# Mutating a nanobody against a Dabb family protein

The surface this nanobody covers is mostly helical, a mix of charged, polar and hydrophobic side chains with a strand at its edge. It belongs to our target, a Dabb family protein from Actinomycetes.

Target sequence: MSIRHIVLFKFRSGVTWADPRVAEAARMSKSHGQHIDEIQEWWAGPDVYRRDNSYDFAVMGLFADHDALSRYQAHPHHQKGTVLWRELATWIVLDLDEERARQETS

Starting nanobody: QVQLQESGGGLVQAGGSLRLSCAASAALFSIYTMGWYRQAPGKERAAAAAATSGGDTFAADSVKGRFTISRDNAKNTVYLQMNSLKPEDTAVYYCAAFRYYDSNQTYWGQGTQVTVSS

Computed backbone of the complex, before any changes:
């Protein structure tokens, strides 16, 4: 079962894209797709619509199975990202069954 | 439950070195990411360096090449070697412990002051 991994980041109070620490953390997260073999597809980017309930940044990945996702989460390159983000943002996670979540007809 | 105690802070001249230590009282110390965060006067607390549970190490861009973290799982201790210190490194340095998948729970020490004079 392929897993679509989605993470939404919300900046802590007073933190903005002007902070060079945010740029460092976002660059680290974006680069995970180039350094972590378990990642089959990788996307990272800022929210651009900016509603009152918008988060600030997201990553999305595709993994072959639960064990691949677990190895990604433990990977040193991913862990460096979590070190950088912890004082800049909080985040929430959603993991989907990729095949069942795809809409074939509507 | 994780309790952390920093030591080794103090006053040092620019260009000098200090070594910080953090002793942890934790069952299964080896499962935690251990980090050093610092808070300069009037600034937010920011990452400086970390050592993963698997032993890989990282440094934030602001200290890369100057600070080196190491951990000794047998002694439940993490160290921060700080070289080529600059006045902008003046801060309270906090030891931190967390699980990489847990976004909400970070264990903190009380902090140790590092002051770098010009």
């Amino acid at each position: 079962m392929s897993i679509r991994h989605i993470v939404l980041f919300k900046f802590r109070s007073g933190v903005t894209w002007a902070d060079p620490r945010v740029a460092e953390a976002a660059r680290m997260s974006k680069s995970h797709g180039q350094h972590i073999d378990e990642i089959q597809e990788w996307w990272a980017g800022p929210d651009v619509y900016r509603r009152d309930n918008s988060y600030d940044f997201a990553v999305m990945g595709l993994f072959a199975d639960h064990d691949a996702l677990s190895r990604y989460q433990a990977h040193p390159h991913h862990q460096k990202g979590t070190v950088l983000w912890r004082e800049l943002a909080t985040w929430i996670v959603l993991d989907l069954d990729e095949e069942r979540a795809r809409q074939e007809t509507s | 439950q994780v309790q952390l105690q920093e030591s080794g802070g103090g006053l040092v001249q620019a260009g000098g070195s200090l070594r910080l230590s953090c002793a942890a009282s934790a069952a299964l110390f080896s499962i935690y990411t251990m980090g050093w965060y610092r808070q300069a006067p009037g600034k937010e607390r920011a990452a400086a360096a970390a050592a993963t549970s698997g032993g890989d190490t990282f440094a934030a861009d602001s200290v890369k090449g100057r600070f080196t973290i190491s951990r000794d799982n047998a002694k439940n201790t993490v160290y921060l070697q700080m070289n080529s210190l600059k006045p902008e490194d003046t801060a309270v340095y906090y030891c931190a412990a967390f699980r990489y998948y847990d976004s909400n729970q970070t264990y903190w020490g009380q902090g140790t002051q590092v002051t770098v004079s010009s």

Residues are numbered sequentially along each chain, without an antibody numbering scheme. Every structure and change in binding here comes from computation, not measurement. Each round mutates the reference, meaning the best nanobody so far.

## Round 1: F58E and Q105Y

Problem: The binder's F58, in CDR2, rests against target K80, while Q105, in CDR3, makes a backbone hydrogen bond to target R86. Is binding lost with F58E and Q105Y?

Solution: Yes, predicted binding declines sharply, and no reliable pose emerges. Glutamate could pair with lysine in principle, but it gives up a broad nonpolar face. Either mutation could be responsible.

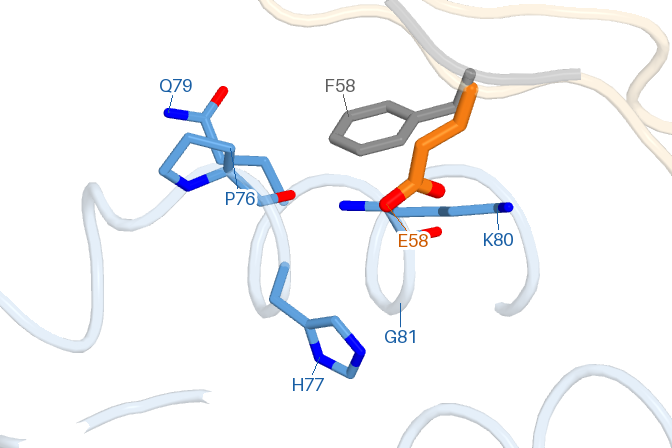
F58E overlaid on the reference pose near target Q79 and K80, with the old side chain gray, the new one orange and target residues blue. Each close-up shows one of several predicted models, with close polar atoms joined by dashes; a bond that most other predictions lack is treated as absent in the text.

## Round 2: F98A and S103W

Problem: In CDR3, F98 lies against target V83 and R86, and S103 touches target W91. Do F98A and S103W strengthen, weaken or preserve binding?

Solution: They weaken it greatly, by this estimate, leaving the pose uncertain. Alanine may leave a gap over the target's V83, or tryptophan may crowd its W91.

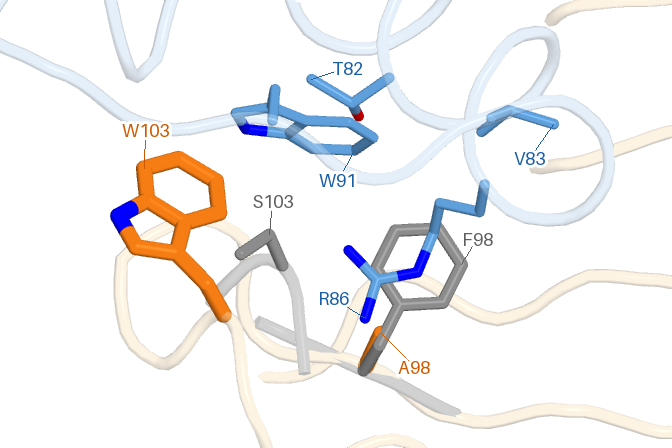
F98A and S103W overlaid on the reference pose, with target V83, R86 and W91.

## Round 3: T52I

Problem: T52, in CDR2, sits against target Q79. Weaker or stronger: the binder with T52I?

Solution: Stronger, in the prediction, and this becomes the reference. Isoleucine keeps that contact and reaches target P76, whose nonpolar ring plausibly suits it in this background. Elsewhere, binder F58 gains target L84, while hydrogen bonds from binder T33 and Q105 disappear.

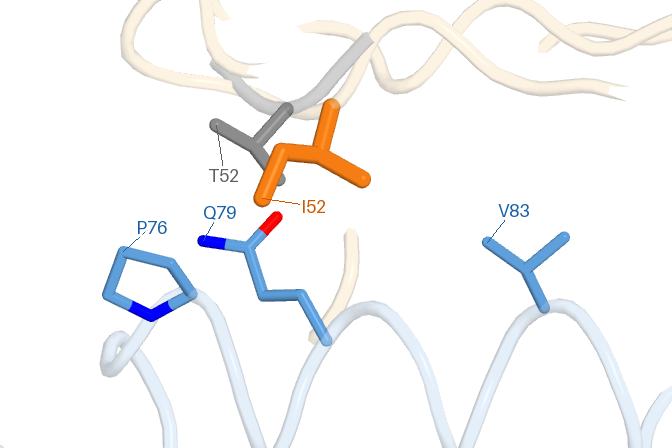
T52I beside target P76, Q79 and V83.

## Round 4: S53R and F58S

Problem: In CDR2, S53 makes a backbone hydrogen bond to target Q79, and F58 now covers target K80, V83 and L84. Is binding lost with S53R and F58S?

Solution: Yes, modelled binding falls steeply, with no dependable pose. Serine is probably too small to cover that hydrophobic patch, though the bulky arginine could also be at fault.

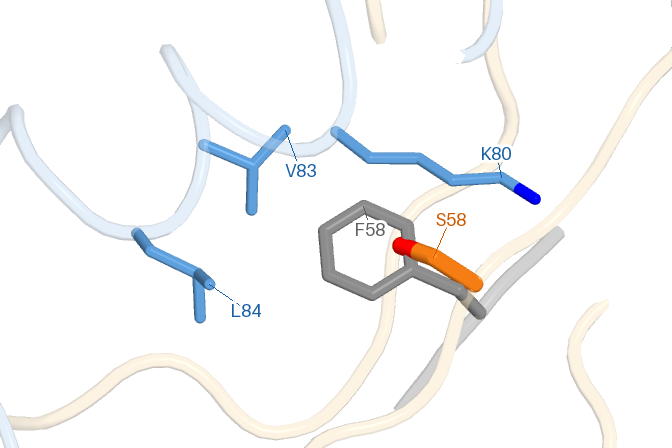
F58S with target K80, V83 and L84.

## Round 5: Q105E

Problem: The binder's Q105 now only grazes target R86. What is the best estimate of how Q105E affects binding?

Solution: It weakens binding, by this estimate. Glutamate also just grazes the arginine, forming no salt bridge. The framework's A47 loses target V83 and L84, which may outweigh the contacts gained in CDR3. A nearby opposite charge does not guarantee a pairing.

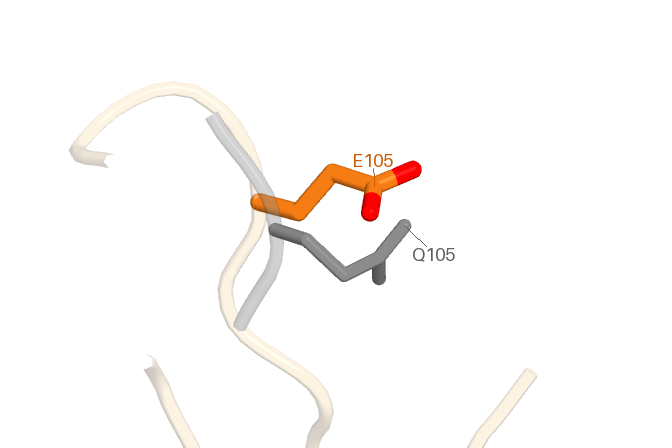
Q105E, with no target residue close enough to draw.

## Round 6: I52K and F58W

Problem: The binder's I52 touches target P76 and Q79, and F58 meets target K80, V83 and L84. Weaker or stronger: the binder with I52K and F58W?

Solution: Much weaker, as computed, and without a trustworthy pose. The new lysine may be repelled by target K80, or tryptophan may be too large for the space.

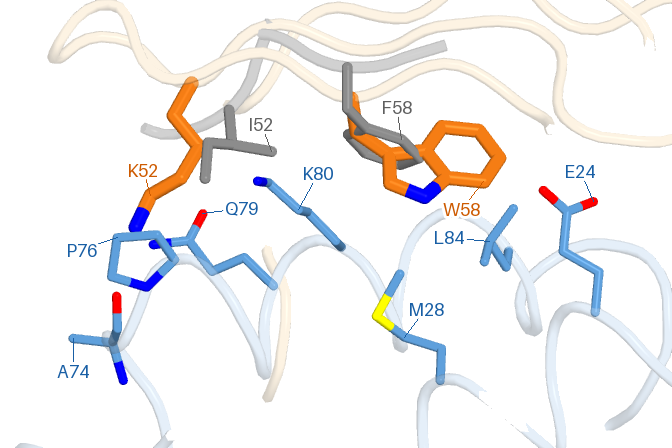
I52K and F58W overlaid on the reference pose near target P76, Q79, K80 and L84.

## Round 7: R99Y and T106Y

Problem: In CDR3, R99 brushes target R86 and T106 hydrogen-bonds to it. Is binding lost with R99Y and T106Y?

Solution: Yes, binding is predicted to decline. Y99 finds no lasting contact, and Y106 leans on the arginine without the hydrogen bond. Binder F98 also slips off target R86, and F58 off target V83. These losses seem to outweigh gains that include a salt bridge from binder D56 to target K80.

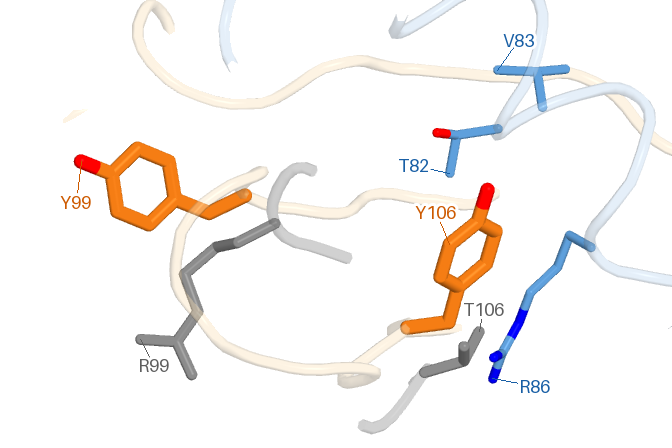
R99Y and T106Y with target T82, V83 and R86.

## Round 8: F29D

Problem: F29, in CDR1, has no persistent contact with the target. Would F29D strengthen, weaken or preserve binding?

Solution: It weakens it greatly, by this estimate, and no convincing pose remains. Contacts cannot explain this. Phenylalanine here often tucks into the nanobody's own core, so a charge might unsettle the loops.

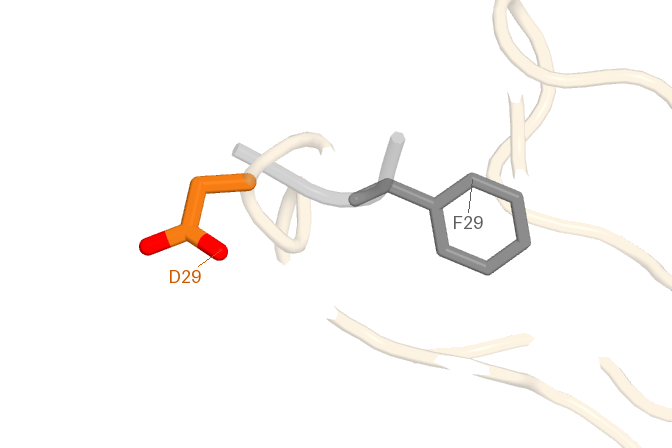
F29D overlaid on the reference pose, with no target residue near enough to show.

## Round 9: F98E

Problem: The binder's F98 spans target V83 and R86. Weaker or stronger: the binder with F98E?

Solution: Far weaker in the model, which settles on no clear pose. This loss belongs to position 98 alone. Although the target's arginine offers an opposite charge, burying a carboxylate against its valine is probably costly.

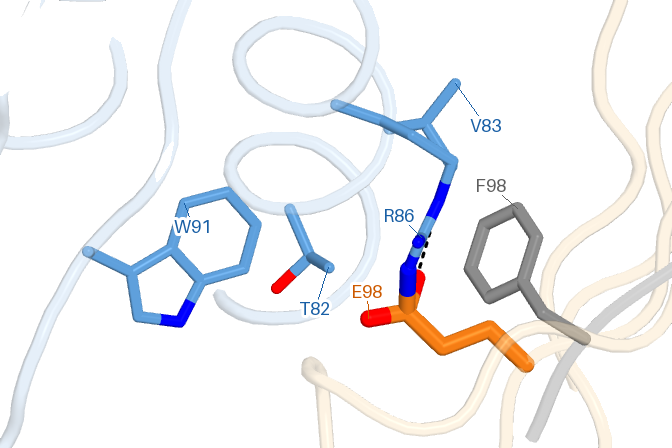
F98E with target V83, R86 and W91.

## Round 10: F98Y

Problem: Tyrosine adds just a hydroxyl to the ring that touches target V83 and R86. Is binding lost with F98Y?

Solution: Yes, predicted binding drops sharply. Y98 keeps target R86 but loses V83, and the framework's A46 and A47 lose target R21 and L84, respectively. The site appears to need a ring with a nonpolar tip.

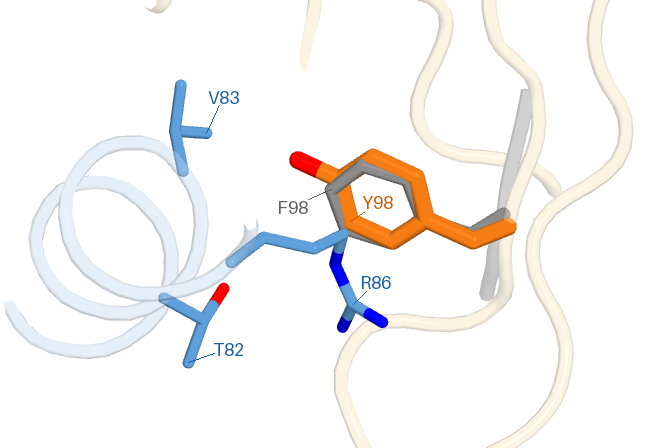
F98Y beside target T82, V83 and R86.

## Round 11: D56S and F98L

Problem: D56, in CDR2, touches target P76, while F98 rests on target V83 and R86. Are D56S and F98L likely to strengthen, weaken or preserve binding?

Solution: They weaken it severely, by this estimate, with no credible pose. Leucine is hydrophobic but may not fill the flat ring's place. D56S could contribute too.

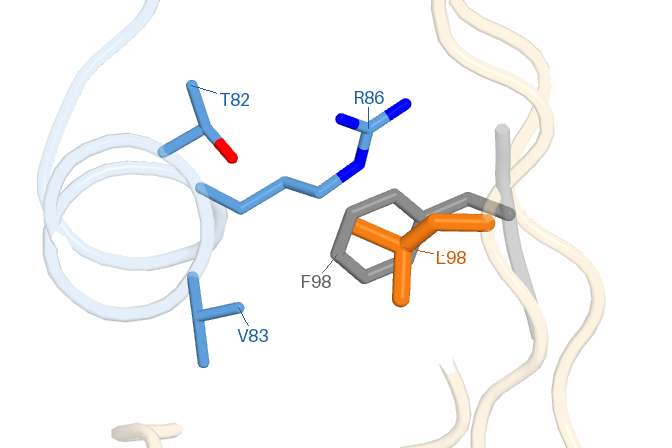
F98L overlaid on the reference pose, with target T82, V83 and R86.

## Round 12: N104R and Q105R

Problem: In CDR3, N104 and Q105 both make only glancing contact with target R86. Weaker or stronger: the binder with N104R and Q105R?

Solution: Stronger, as predicted, and both mutations enter the reference. R104 stays peripheral, while R105 makes a backbone hydrogen bond to target R86. Charge pairing with that arginine cannot explain the gain, so the loop may simply sit better. Neither mutation can be credited alone.

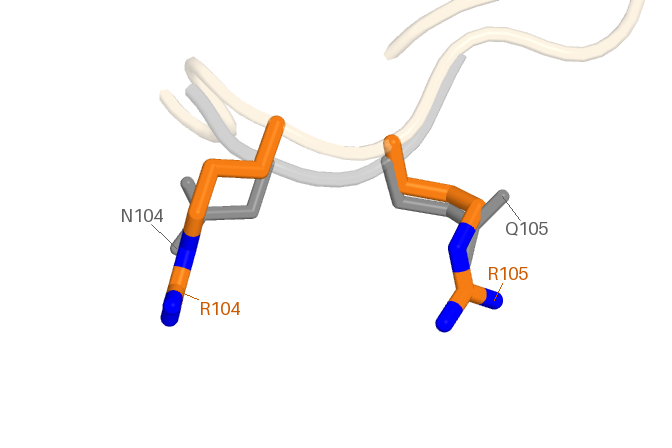
N104R and Q105R, with no target residue within drawing range.

## Round 13: T57V

Problem: T57, in CDR2, is only just in contact with target K80. Is binding lost with T57V?

Solution: Yes, computed binding falls a long way. Valine's contact is just as faint, so the direct interaction explains little. New hydrogen bonds appear elsewhere, but the framework's E44 loses target V15 and R21, and A47 loses target L84. Perhaps the threonine hydroxyl helps hold CDR2 in shape.

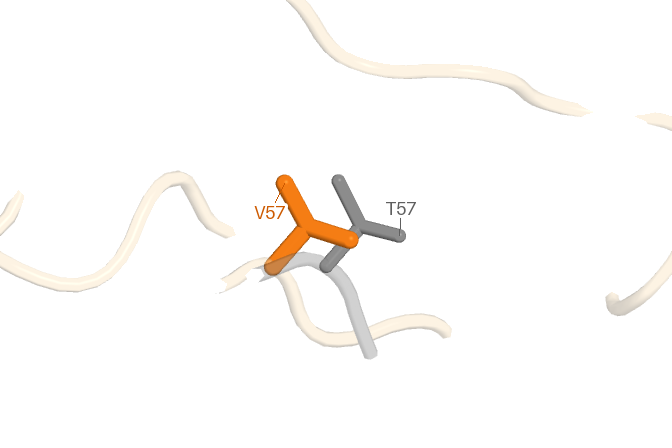
T57V, with no target residue close enough to appear.

## Round 14: I52T and S103T

Problem: The binder's I52 contacts target P76 and Q79, and S103 contacts target W91. Do I52T and S103T strengthen, weaken or preserve binding?

Solution: They weaken it, by this estimate. T52 loses target P76, while T103 still touches target W91. At target Q79, a hydrogen bond from binder T33 replaces one from S53. The lost proline contact or the extra methyl at 103 could be the cost.

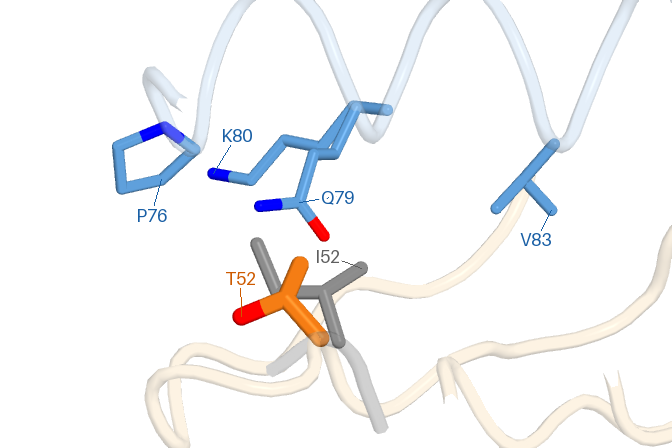
I52T with target P76, Q79, K80 and V83.

## Round 15: Y100K

Problem: Y100, in CDR3, lies across target Q73, A74 and Q79. Weaker or stronger: the binder with Y100K?

Solution: Weaker, according to the prediction. Lysine keeps target A74 and Q79, while target Q73 passes to binder Y101. A broad ring probably covers this uncharged patch better than a flexible, charged chain.

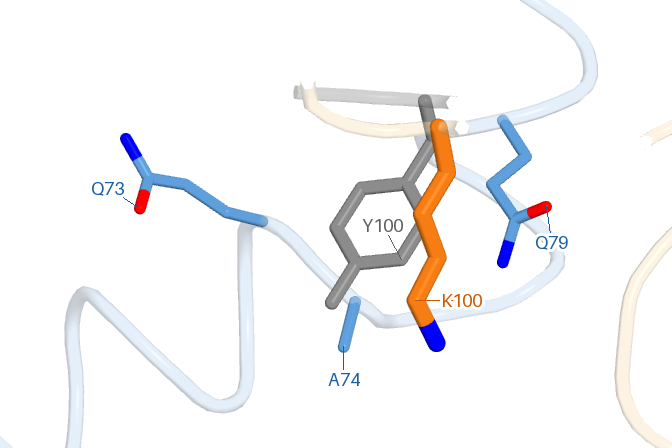
Y100K against target Q73, A74 and Q79.

## Round 16: F58P and F98L

Problem: The binder's F58 now reaches target M28, K80, V83 and L84, and F98 meets target V83 and R86. Is binding lost with F58P and F98L?

Solution: Yes, predicted binding declines steeply, and the pose is unresolved. Both rings flanking target V83 are gone, and proline may also distort the binder's strand.

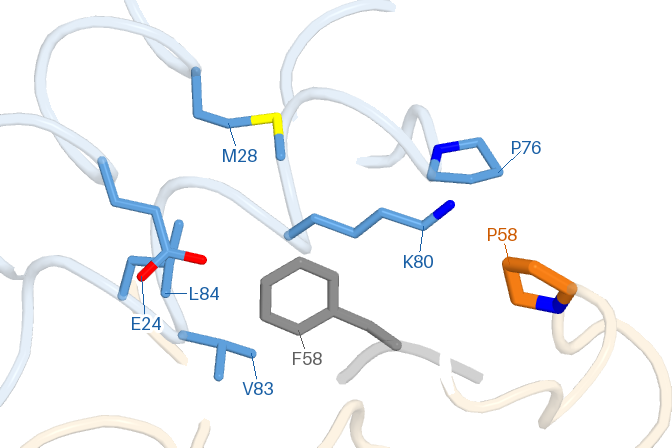
F58P overlaid on the reference pose near target M28, K80, V83 and L84.

## Round 17: I31R and I52T

Problem: I31, in CDR1, has no stable target contact, while I52 touches target P76 and Q79. What is the best estimate for binding with I31R and I52T?

Solution: They strengthen it, by this estimate, and both are kept. R31 makes no steady contact either, T52 holds only target Q79, and binder F58 trades target L84 for Q79. The contacts do not explain the gain. I52T also featured in the losing pair of round 14, which hints at a role for R31, but I31R is never tested alone.

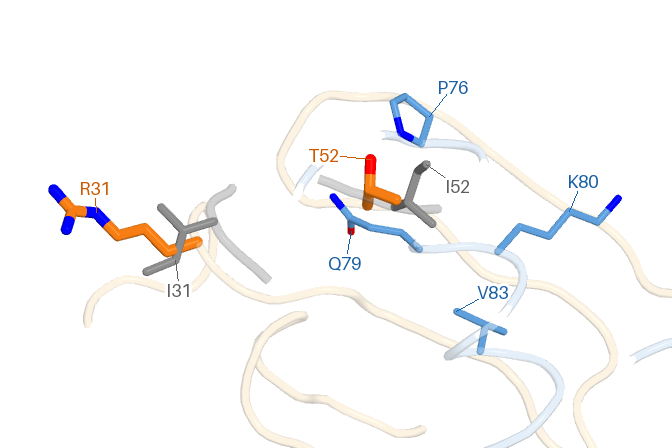
I31R and I52T, with target P76, Q79, K80 and V83.

## The resulting design

Round 17 gives the best design overall, with a confidently modelled interface and far better predicted binding than the start. It carries I31R, N104R and Q105R, with position 52 back at threonine.

Final nanobody: QVQLQESGGGLVQAGGSLRLSCAASAALFSRYTMGWYRQAPGKERAAAAAATSGGDTFAADSVKGRFTISRDNAKNTVYLQMNSLKPEDTAVYYCAAFRYYDSRRTYWGQGTQVTVSS

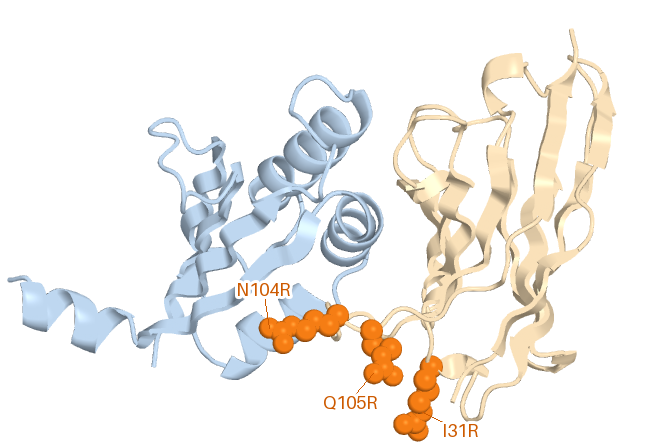
The whole final complex, with the target pale blue, the binder pale orange and side chains that differ from the start as orange spheres.

## What this target wants

The predictions favor nonpolar cover for the helix around target V83. Phenylalanine at binder position 98 has the clearest support, since even tyrosine fares much worse. Tyrosine is preferred to lysine at 100. F58 also looks worth keeping, although it is only ever replaced alongside another mutation. Position 52 accommodates threonine or isoleucine, depending on context.

The modelled interface also leans on the framework, which these rounds never vary. Small A47 and A50 sit against target V83, and Y37 hydrogen-bonds to its backbone. Binder R45 pairs with target E87, and binder D61 with target R27.

Target R86 is held by hydrogen bonds through binder D102, R105 and T106. The predictions favor the arginine pair at 104 and 105, and disfavor glutamate at 98 or 105 despite the opposite charge on offer. They also argue against aspartate at 29 and valine at 57, where residues that make little or no contact with the target still appear to matter.